# Substitutions in a nanobody against a SWIM zinc finger protein

The target is a SWIM zinc finger family protein from a Chloroflexota bacterium.

Target sequence: MASKDNRNPVAREVKAITLANTGAVEIKAGFALVASGTKNGVTYRVTRDRCTCPDATYRGGRCCHQIAAAIVCARIRRQRCEQHVSGVA

Starting nanobody, numbered sequentially along the chain: QVQLVQSGGGLVQAGGSLRLSCAASVRDSSILFMGWYRQAPGKQRELVADILSALYTYYADSGKGRFTISRDNAKNTVYLQMNRLKPEDTAVYYCHAEDFSFGGDEAWGQGTQVTVSS

A model of the two together, with the target as the first chain:
């Protein structure tokens, strides 16, 4: 996936969905680790407002890694709701 | 802190339609997912629908095909269009917003009653 696609909002969202679907996202306490879709062995640190990827440095919007992390967080929330609403969440 | 203000709801006959609205009082860049939950008397609260964007939405089976979620990011507002309403859709509906936060920052609207008479 070429880095030029990250400027297109639609392509960015599609890339994020792919990252979320392929196990590239690992949720930690207070941040996420997201594997690079293009560089083997490279992992970016992601928070609400930041990503350590090169693309995040040049844009004011959210990068595909941040969107991917948000998708995974939403999936976890949906699973908790479907299994139980005990407040464990 | 996000505050969510709901509007819409009320009493409608079966087969009718309602549109729920929910406006957030915060900058749109901090809210990633918005959605709707409902809770009927004696039942657990359940997810109805949520939305990241027009390209990424989720619908629970109970409303799939009848309910449509949409979002106006300029107004920080989410909508739930509910068509072909059934008595079993009777519940209090809650707007929900989740900031992209690994610590679970979320907000809930005040709730609005939807009552579908047979």

All structures and binding outcomes here are computed predictions, not measurements.

## Round 1

The binder substitutions L52→F and D99→S rank lower than the starting design, which remains the reference, or best design so far. Originally, L52 only grazes target E13, I67 and I71, and D99 grazes target R48. The variant cannot be placed reliably, so contacts do not explain the drop.

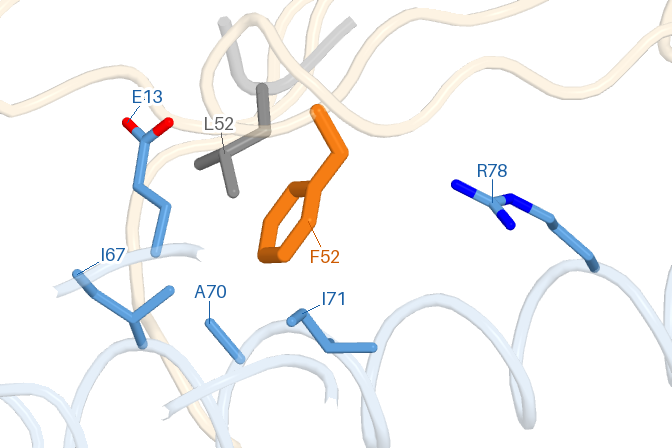
L52→F near target E13, I67 and I71, with the old side chain gray, the new one orange and target residues blue. Only one of the repeated predictions is pictured each time, with dashes for its possible hydrogen bonds; the text follows the consensus of the predictions, so the two can differ.

## Round 2

With S53→L and S101→L, computed binding goes up, and this becomes the reference. S101 had no stable contact, whereas L101 packs against target R48, A69 and A70, plausibly burying nonpolar surface. Position 53 trades its hydrogen bond to target E13 for packing. The pose shifts, and the binder's A54 and L55 backbones now bond to that glutamate.

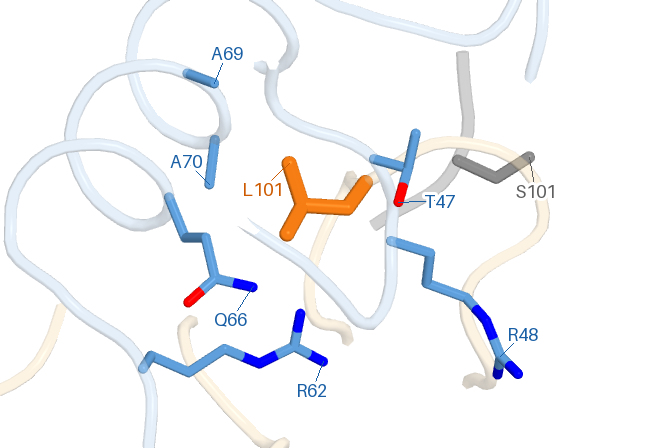
S101→L beside target R48, A69 and A70.

## Round 3

Together, E98→D, F100→Y and G103→P rank higher and are carried forward. Position 98 keeps its salt bridge to target R77, and position 100 stays against target A74 and R77. P103 rests on target R48, which glycine only brushed, and binder F102 gains a backbone-to-backbone hydrogen bond with that arginine. Proline may steady the CDR3 loop, though its effect is not isolated.

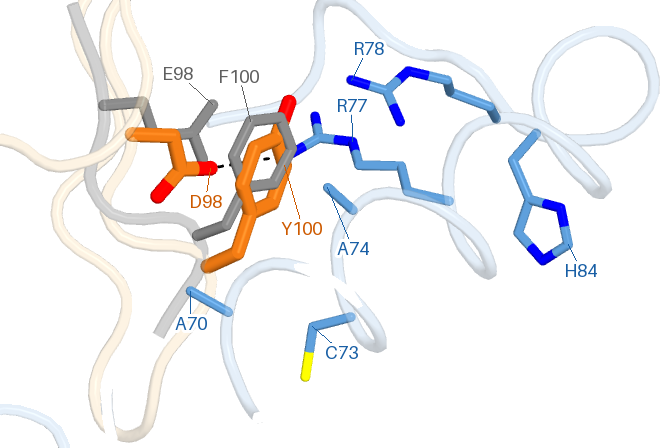
F100→Y and E98→D near target A74 and R77.

## Round 4

Y56→F, Y58→M and L101→K send computed binding sharply down, leaving no dependable pose. In the reference, Y56 hydrogen-bonds to target R75, Y58 lies against target R78, and L101 covers target R48, Q66, A69 and A70. Losing the hydroxyl at 56 or bringing a positive lysine beside an arginine could be costly.

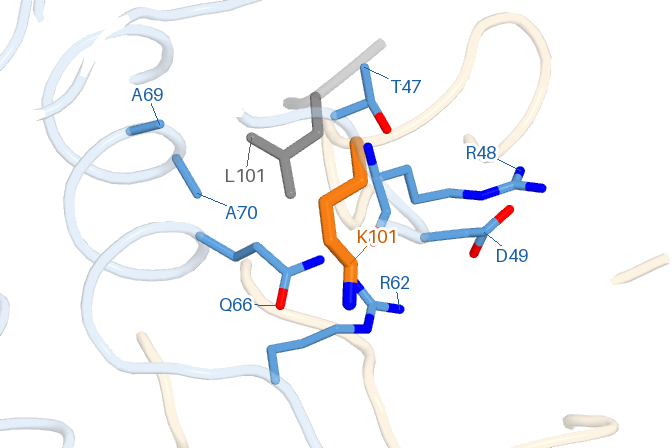
L101→K laid onto the reference pose, near target R48, Q66 and A70.

## Round 5

The combination L52→F, Y58→E and Y100→R ranks far lower, and its placement is uncertain. Phenylalanine may crowd the space L52 fills against target E13, I67 and I71. Glutamate removes the ring lying on target R78, while arginine at 100 could repel target R77.

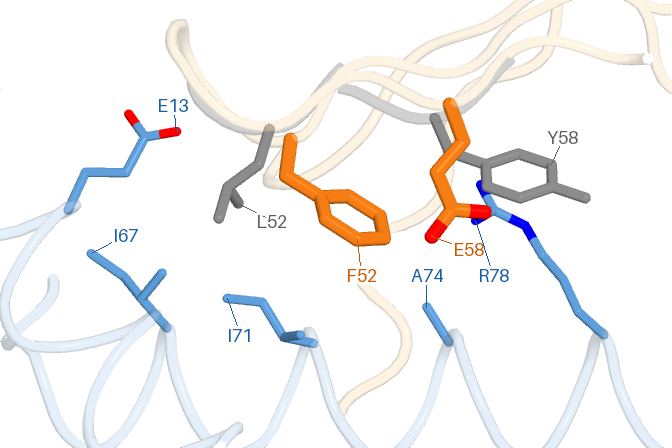
L52→F and Y58→E with target I67, I71 and R78.

## Round 6

Y100→H with F102→V is computed to be unfavorable. H100 retains target A74 and R77 and adds C73. F102 had reached target G30, F31 and C73, but V102 meets only target R48, without the backbone hydrogen bond. Valine is probably too short for that patch, although histidine may share the cost.

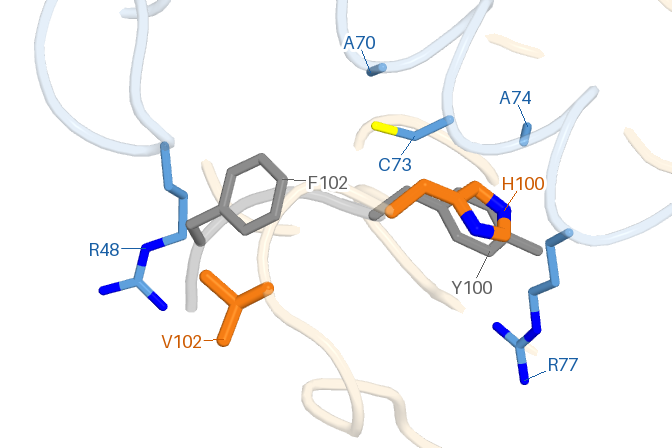
F102→V and Y100→H near target R48, C73 and R77, with the old binder laid onto the new pose.

## Round 7

Computed binding falls steeply with F33→I, F102→T and E106→Y. No trustworthy pose emerges, but the reference shows what is at stake. F33 covers target A70, I71 and A74, F102 occupies the patch around target F31, and E106 pairs with target R77. Two aromatic rings and a complementary charge go at once.

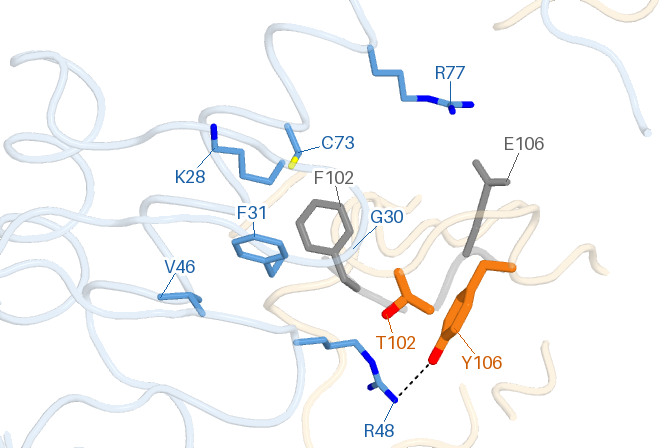
F102→T and E106→Y with target F31, C73 and R77.

## Round 8

S30→Y, D99→N and P103→D rank far lower, without a reliable pose. In the reference, target R62 bonds to the binder's S30 backbone and forms a salt bridge with D99, while P103 leans on target R48. Neutral asparagine cannot keep the salt bridge, and removing proline may loosen the loop.

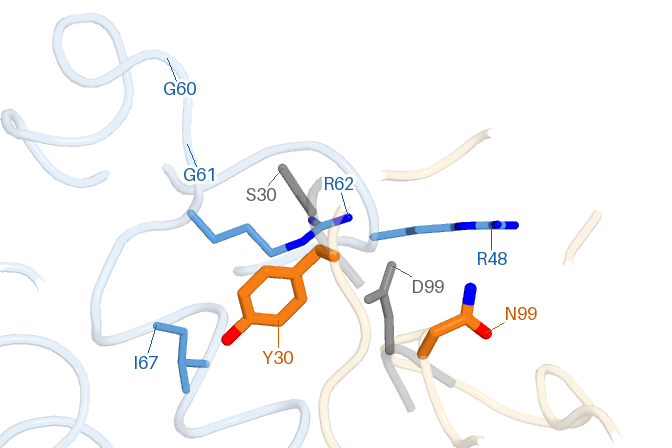
S30→Y and D99→N near target R48 and R62.

## Round 9

S30→D, Y58→M and F102→W are computed to be favorable, giving a new reference. W102 keeps the phenylalanine's contacts and adds target I27, suggesting that the larger ring fills this nonpolar patch better. M58 touches target A74 as well as R78. D30 keeps the backbone bond to target R62 and brings an opposite charge near it, though binder D50 loses its salt bridge to target R78.

Y58→M also appeared in round 4, so a losing combination does not condemn each member.

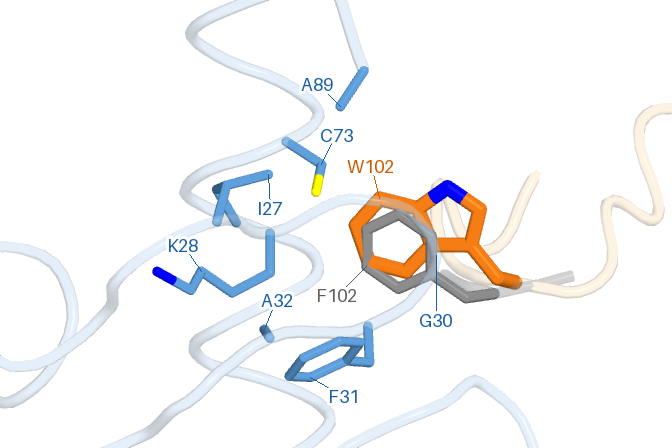
F102→W beside target I27, G30, F31 and C73.

## Round 10

After D98→S and D99→N, computed binding drops a long way. The salt bridges to target R77 and R62 both vanish: S98 has no stable partner, and N99 only skims target R62 and A70. Since both replacements are still polar, charge itself appears to matter at one or both positions.

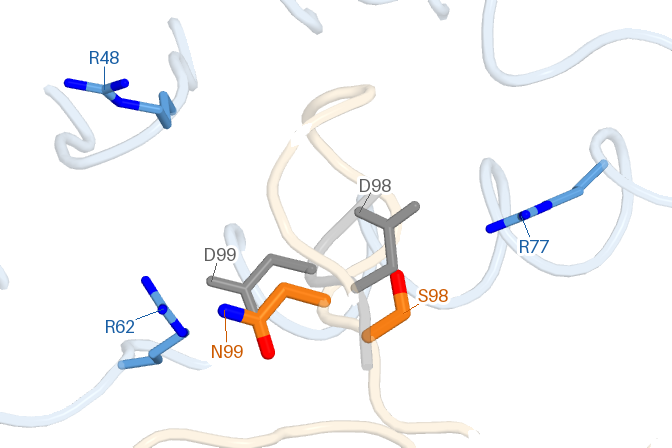
D99→N and D98→S with target R48, R62 and R77.

## Round 11

A variant carrying D30→N, L53→M and Y100→L ranks far lower. N30 adds a hydrogen bond to target R62, and M53 gains packing against target P9, E13 and I67. However, L100 leaves the tyrosine's site on target C73, A74 and R77, and W102 loses its backbone bond to target R48. The new contacts apparently cannot offset a disturbed CDR3.

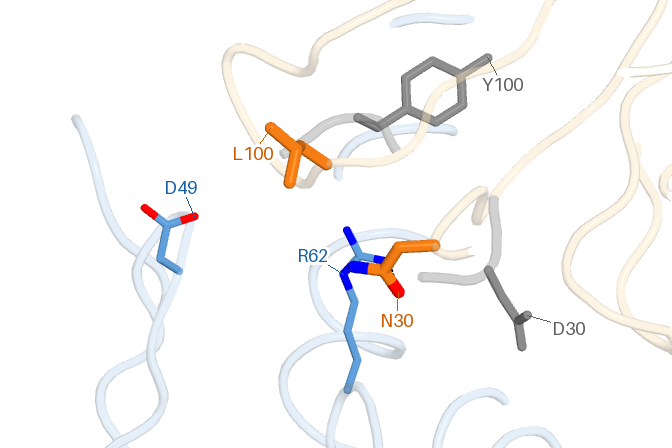
Y100→L and D30→N near target D49 and R62, with the old binder laid onto the new pose.

## Round 12

A54→V, Y59→R and L101→F are computed to be strongly unfavorable. All three positions keep their partners, so their own contacts offer no explanation. Elsewhere, backbone bonds from D30 to target R62 and from W102 to target R48 disappear, perhaps because added bulk displaces the loops.

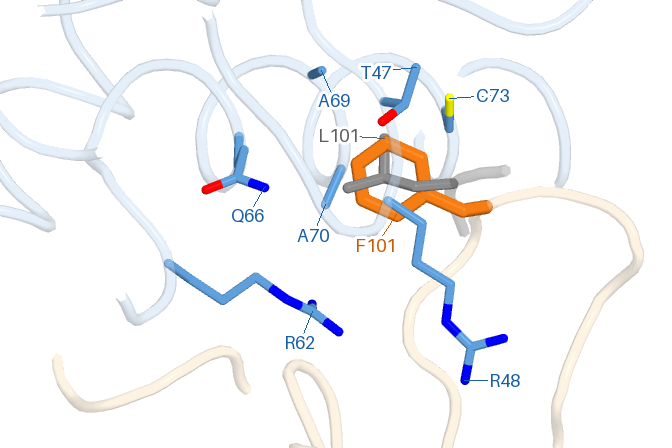
L101→F among target T47, R48, Q66, A69 and A70.

## Round 13

Pairing L32→Y with D105→N lowers computed binding greatly. L32 sat against target R62 and I67, but the larger tyrosine finds no steady contact, and binder D30 loses its backbone bond. N105 still touches target R48, though without a complementary charge. Either change could account for the drop.

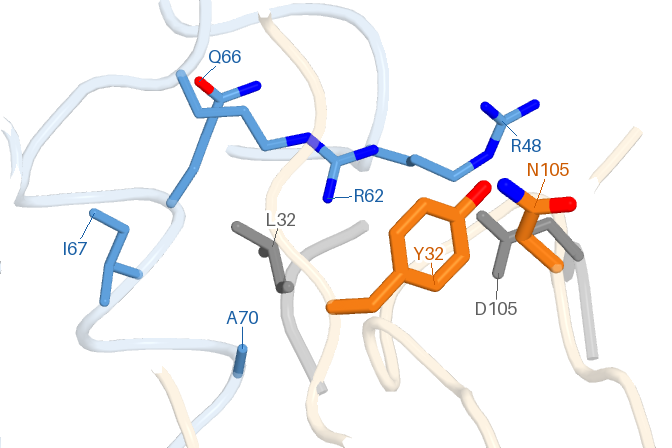
L32→Y and D105→N with target R48, R62 and I67.

## Round 14

With L53→I, Y56→N and L101→K, the design ranks far lower and has no credible pose. L53 made only glancing contact, whereas Y56 spread across target I17, I71 and R75, a surface asparagine is probably too small and polar to cover. Lysine again puts charge into the site L101 occupied.

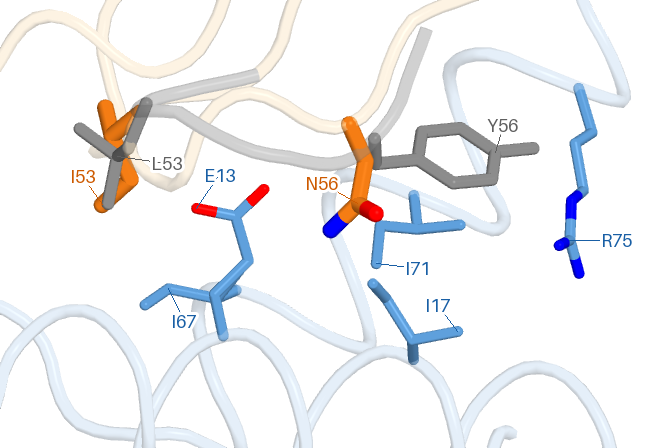
Y56→N and L53→I laid onto the reference pose, near target E13, I17, I71 and R75.

## Round 15

F33→G plus Y100→P is computed to be highly unfavorable. Lacking a side chain, glycine gives up the packing on target A70, I71 and A74. P100 touches target A70, C73 and A74 but misses R77. Removing both rings likely leaves this target helix poorly covered.

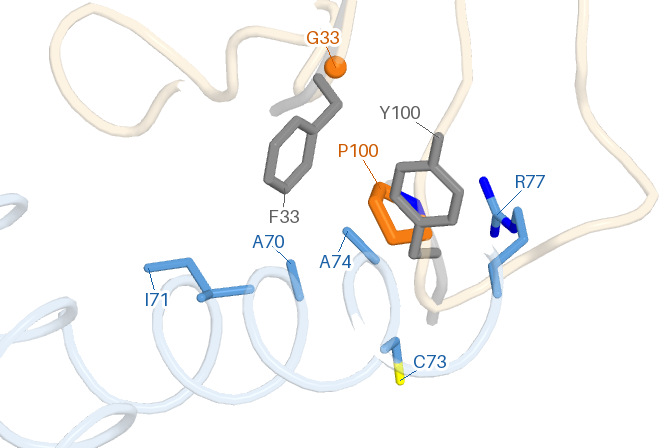
Y100→P and F33→G with target A70, I71, A74 and R77.

## Round 16

Computed binding goes far down with R27→M, S29→R and L55→F. F55 extends the leucine's contacts to target V14 and I17, and M27 removes a positive charge near target R62. But R29, replacing a serine that hardly made contact, puts one near both target R48 and R62. That repulsion, along with lost packing by binder Y56 and M58, may outweigh the gains.

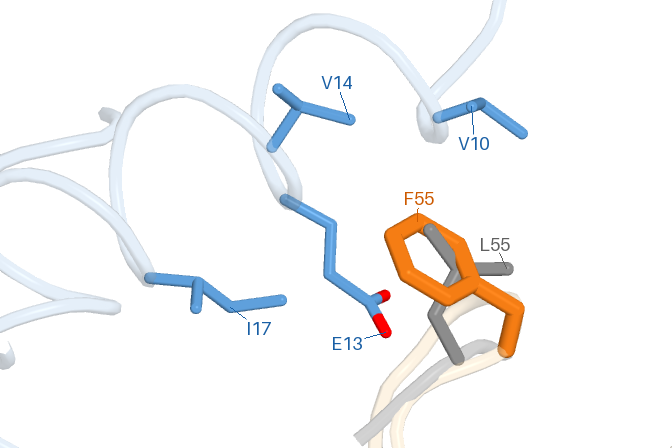
L55→F beside target V10, E13, V14 and I17.

## Round 17

D99→L, Y100→F and L101→K rank far below the reference, with no reliable placement. Leucine cannot reproduce the salt bridge from D99 to target R62, and lysine again replaces the leucine beside target R48. Phenylalanine at 100 served in earlier references, making it the least likely cause.

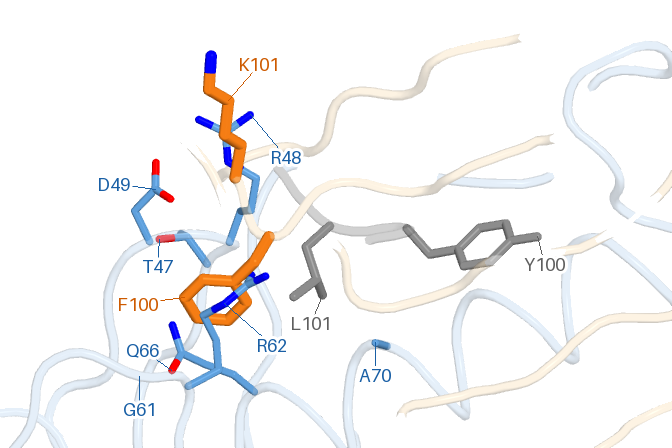
Y100→F and L101→K laid onto the reference pose, near target R48, R62 and Q66.

## Round 18

A54→Y, L101→F and G104→W bring a large fall in computed binding. Y54 adds packing on target P9, V10 and E13, while F101 gains target V46 but leaves Q66 and A70. W104 meets target R77, giving up the glycine's backbone bond to target R48, and binder W102 loses its bond there too. Bulk seems to pull CDR3 out of register.

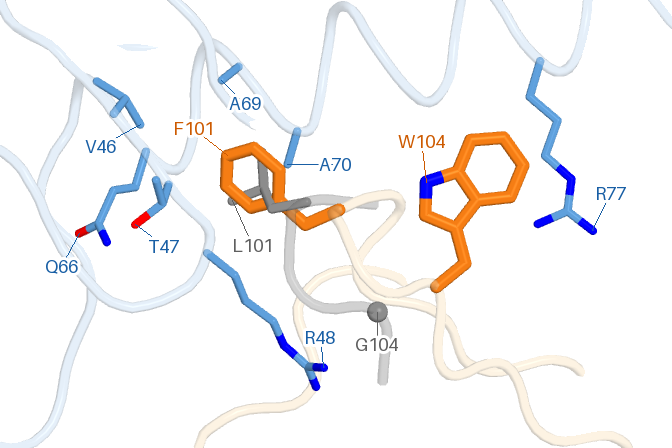
L101→F and G104→W with target V46, R48, A69 and R77.

## What the target wants from a binder

The best design is the reference from round 9, which ranks far higher than the start and has a confidently predicted interface. It carries S30→D, S53→L, Y58→M, E98→D, F100→Y, S101→L, F102→W and G103→P.

Final sequence: QVQLVQSGGGLVQAGGSLRLSCAASVRDSDILFMGWYRQAPGKQRELVADILLALYTMYADSGKGRFTISRDNAKNTVYLQMNRLKPEDTAVYYCHADDYLWPGDEAWGQGTQVTVSS

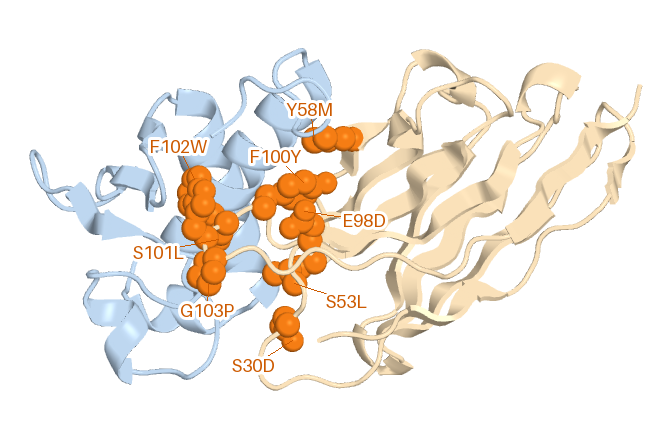
The final complex, with the target pale blue, the binder pale orange and side chains that differ from the start as orange spheres.

Because substitutions always came in groups, preferences at single positions are inferences. In CDR3, the predictions favor an aromatic ring at 100 against target A74 and R77, leucine at 101 against target A69 and A70, and a large aromatic at 102 toward target I27 and F31. Proline at 103 and glycine at 104 suit a backbone that hydrogen-bonds to target R48.

Along the target's helices, the predictions favor keeping the binder's hydrophobic L32, F33, L52 and Y56, with methionine at 58 and CDR2 backbone bonds to target E13. They also favor acidic residues at binder positions 30, 98, 99, 105 and 106, near target R48, R62 and R77.

The changes to avoid are adding positive charge near those arginines, neutralizing the acids, shrinking the aromatics at 33, 56, 100 and 102, and putting rings in place of leucine at 32, 52 or 101. Extra contacts elsewhere are not predicted to make up for disturbing this core.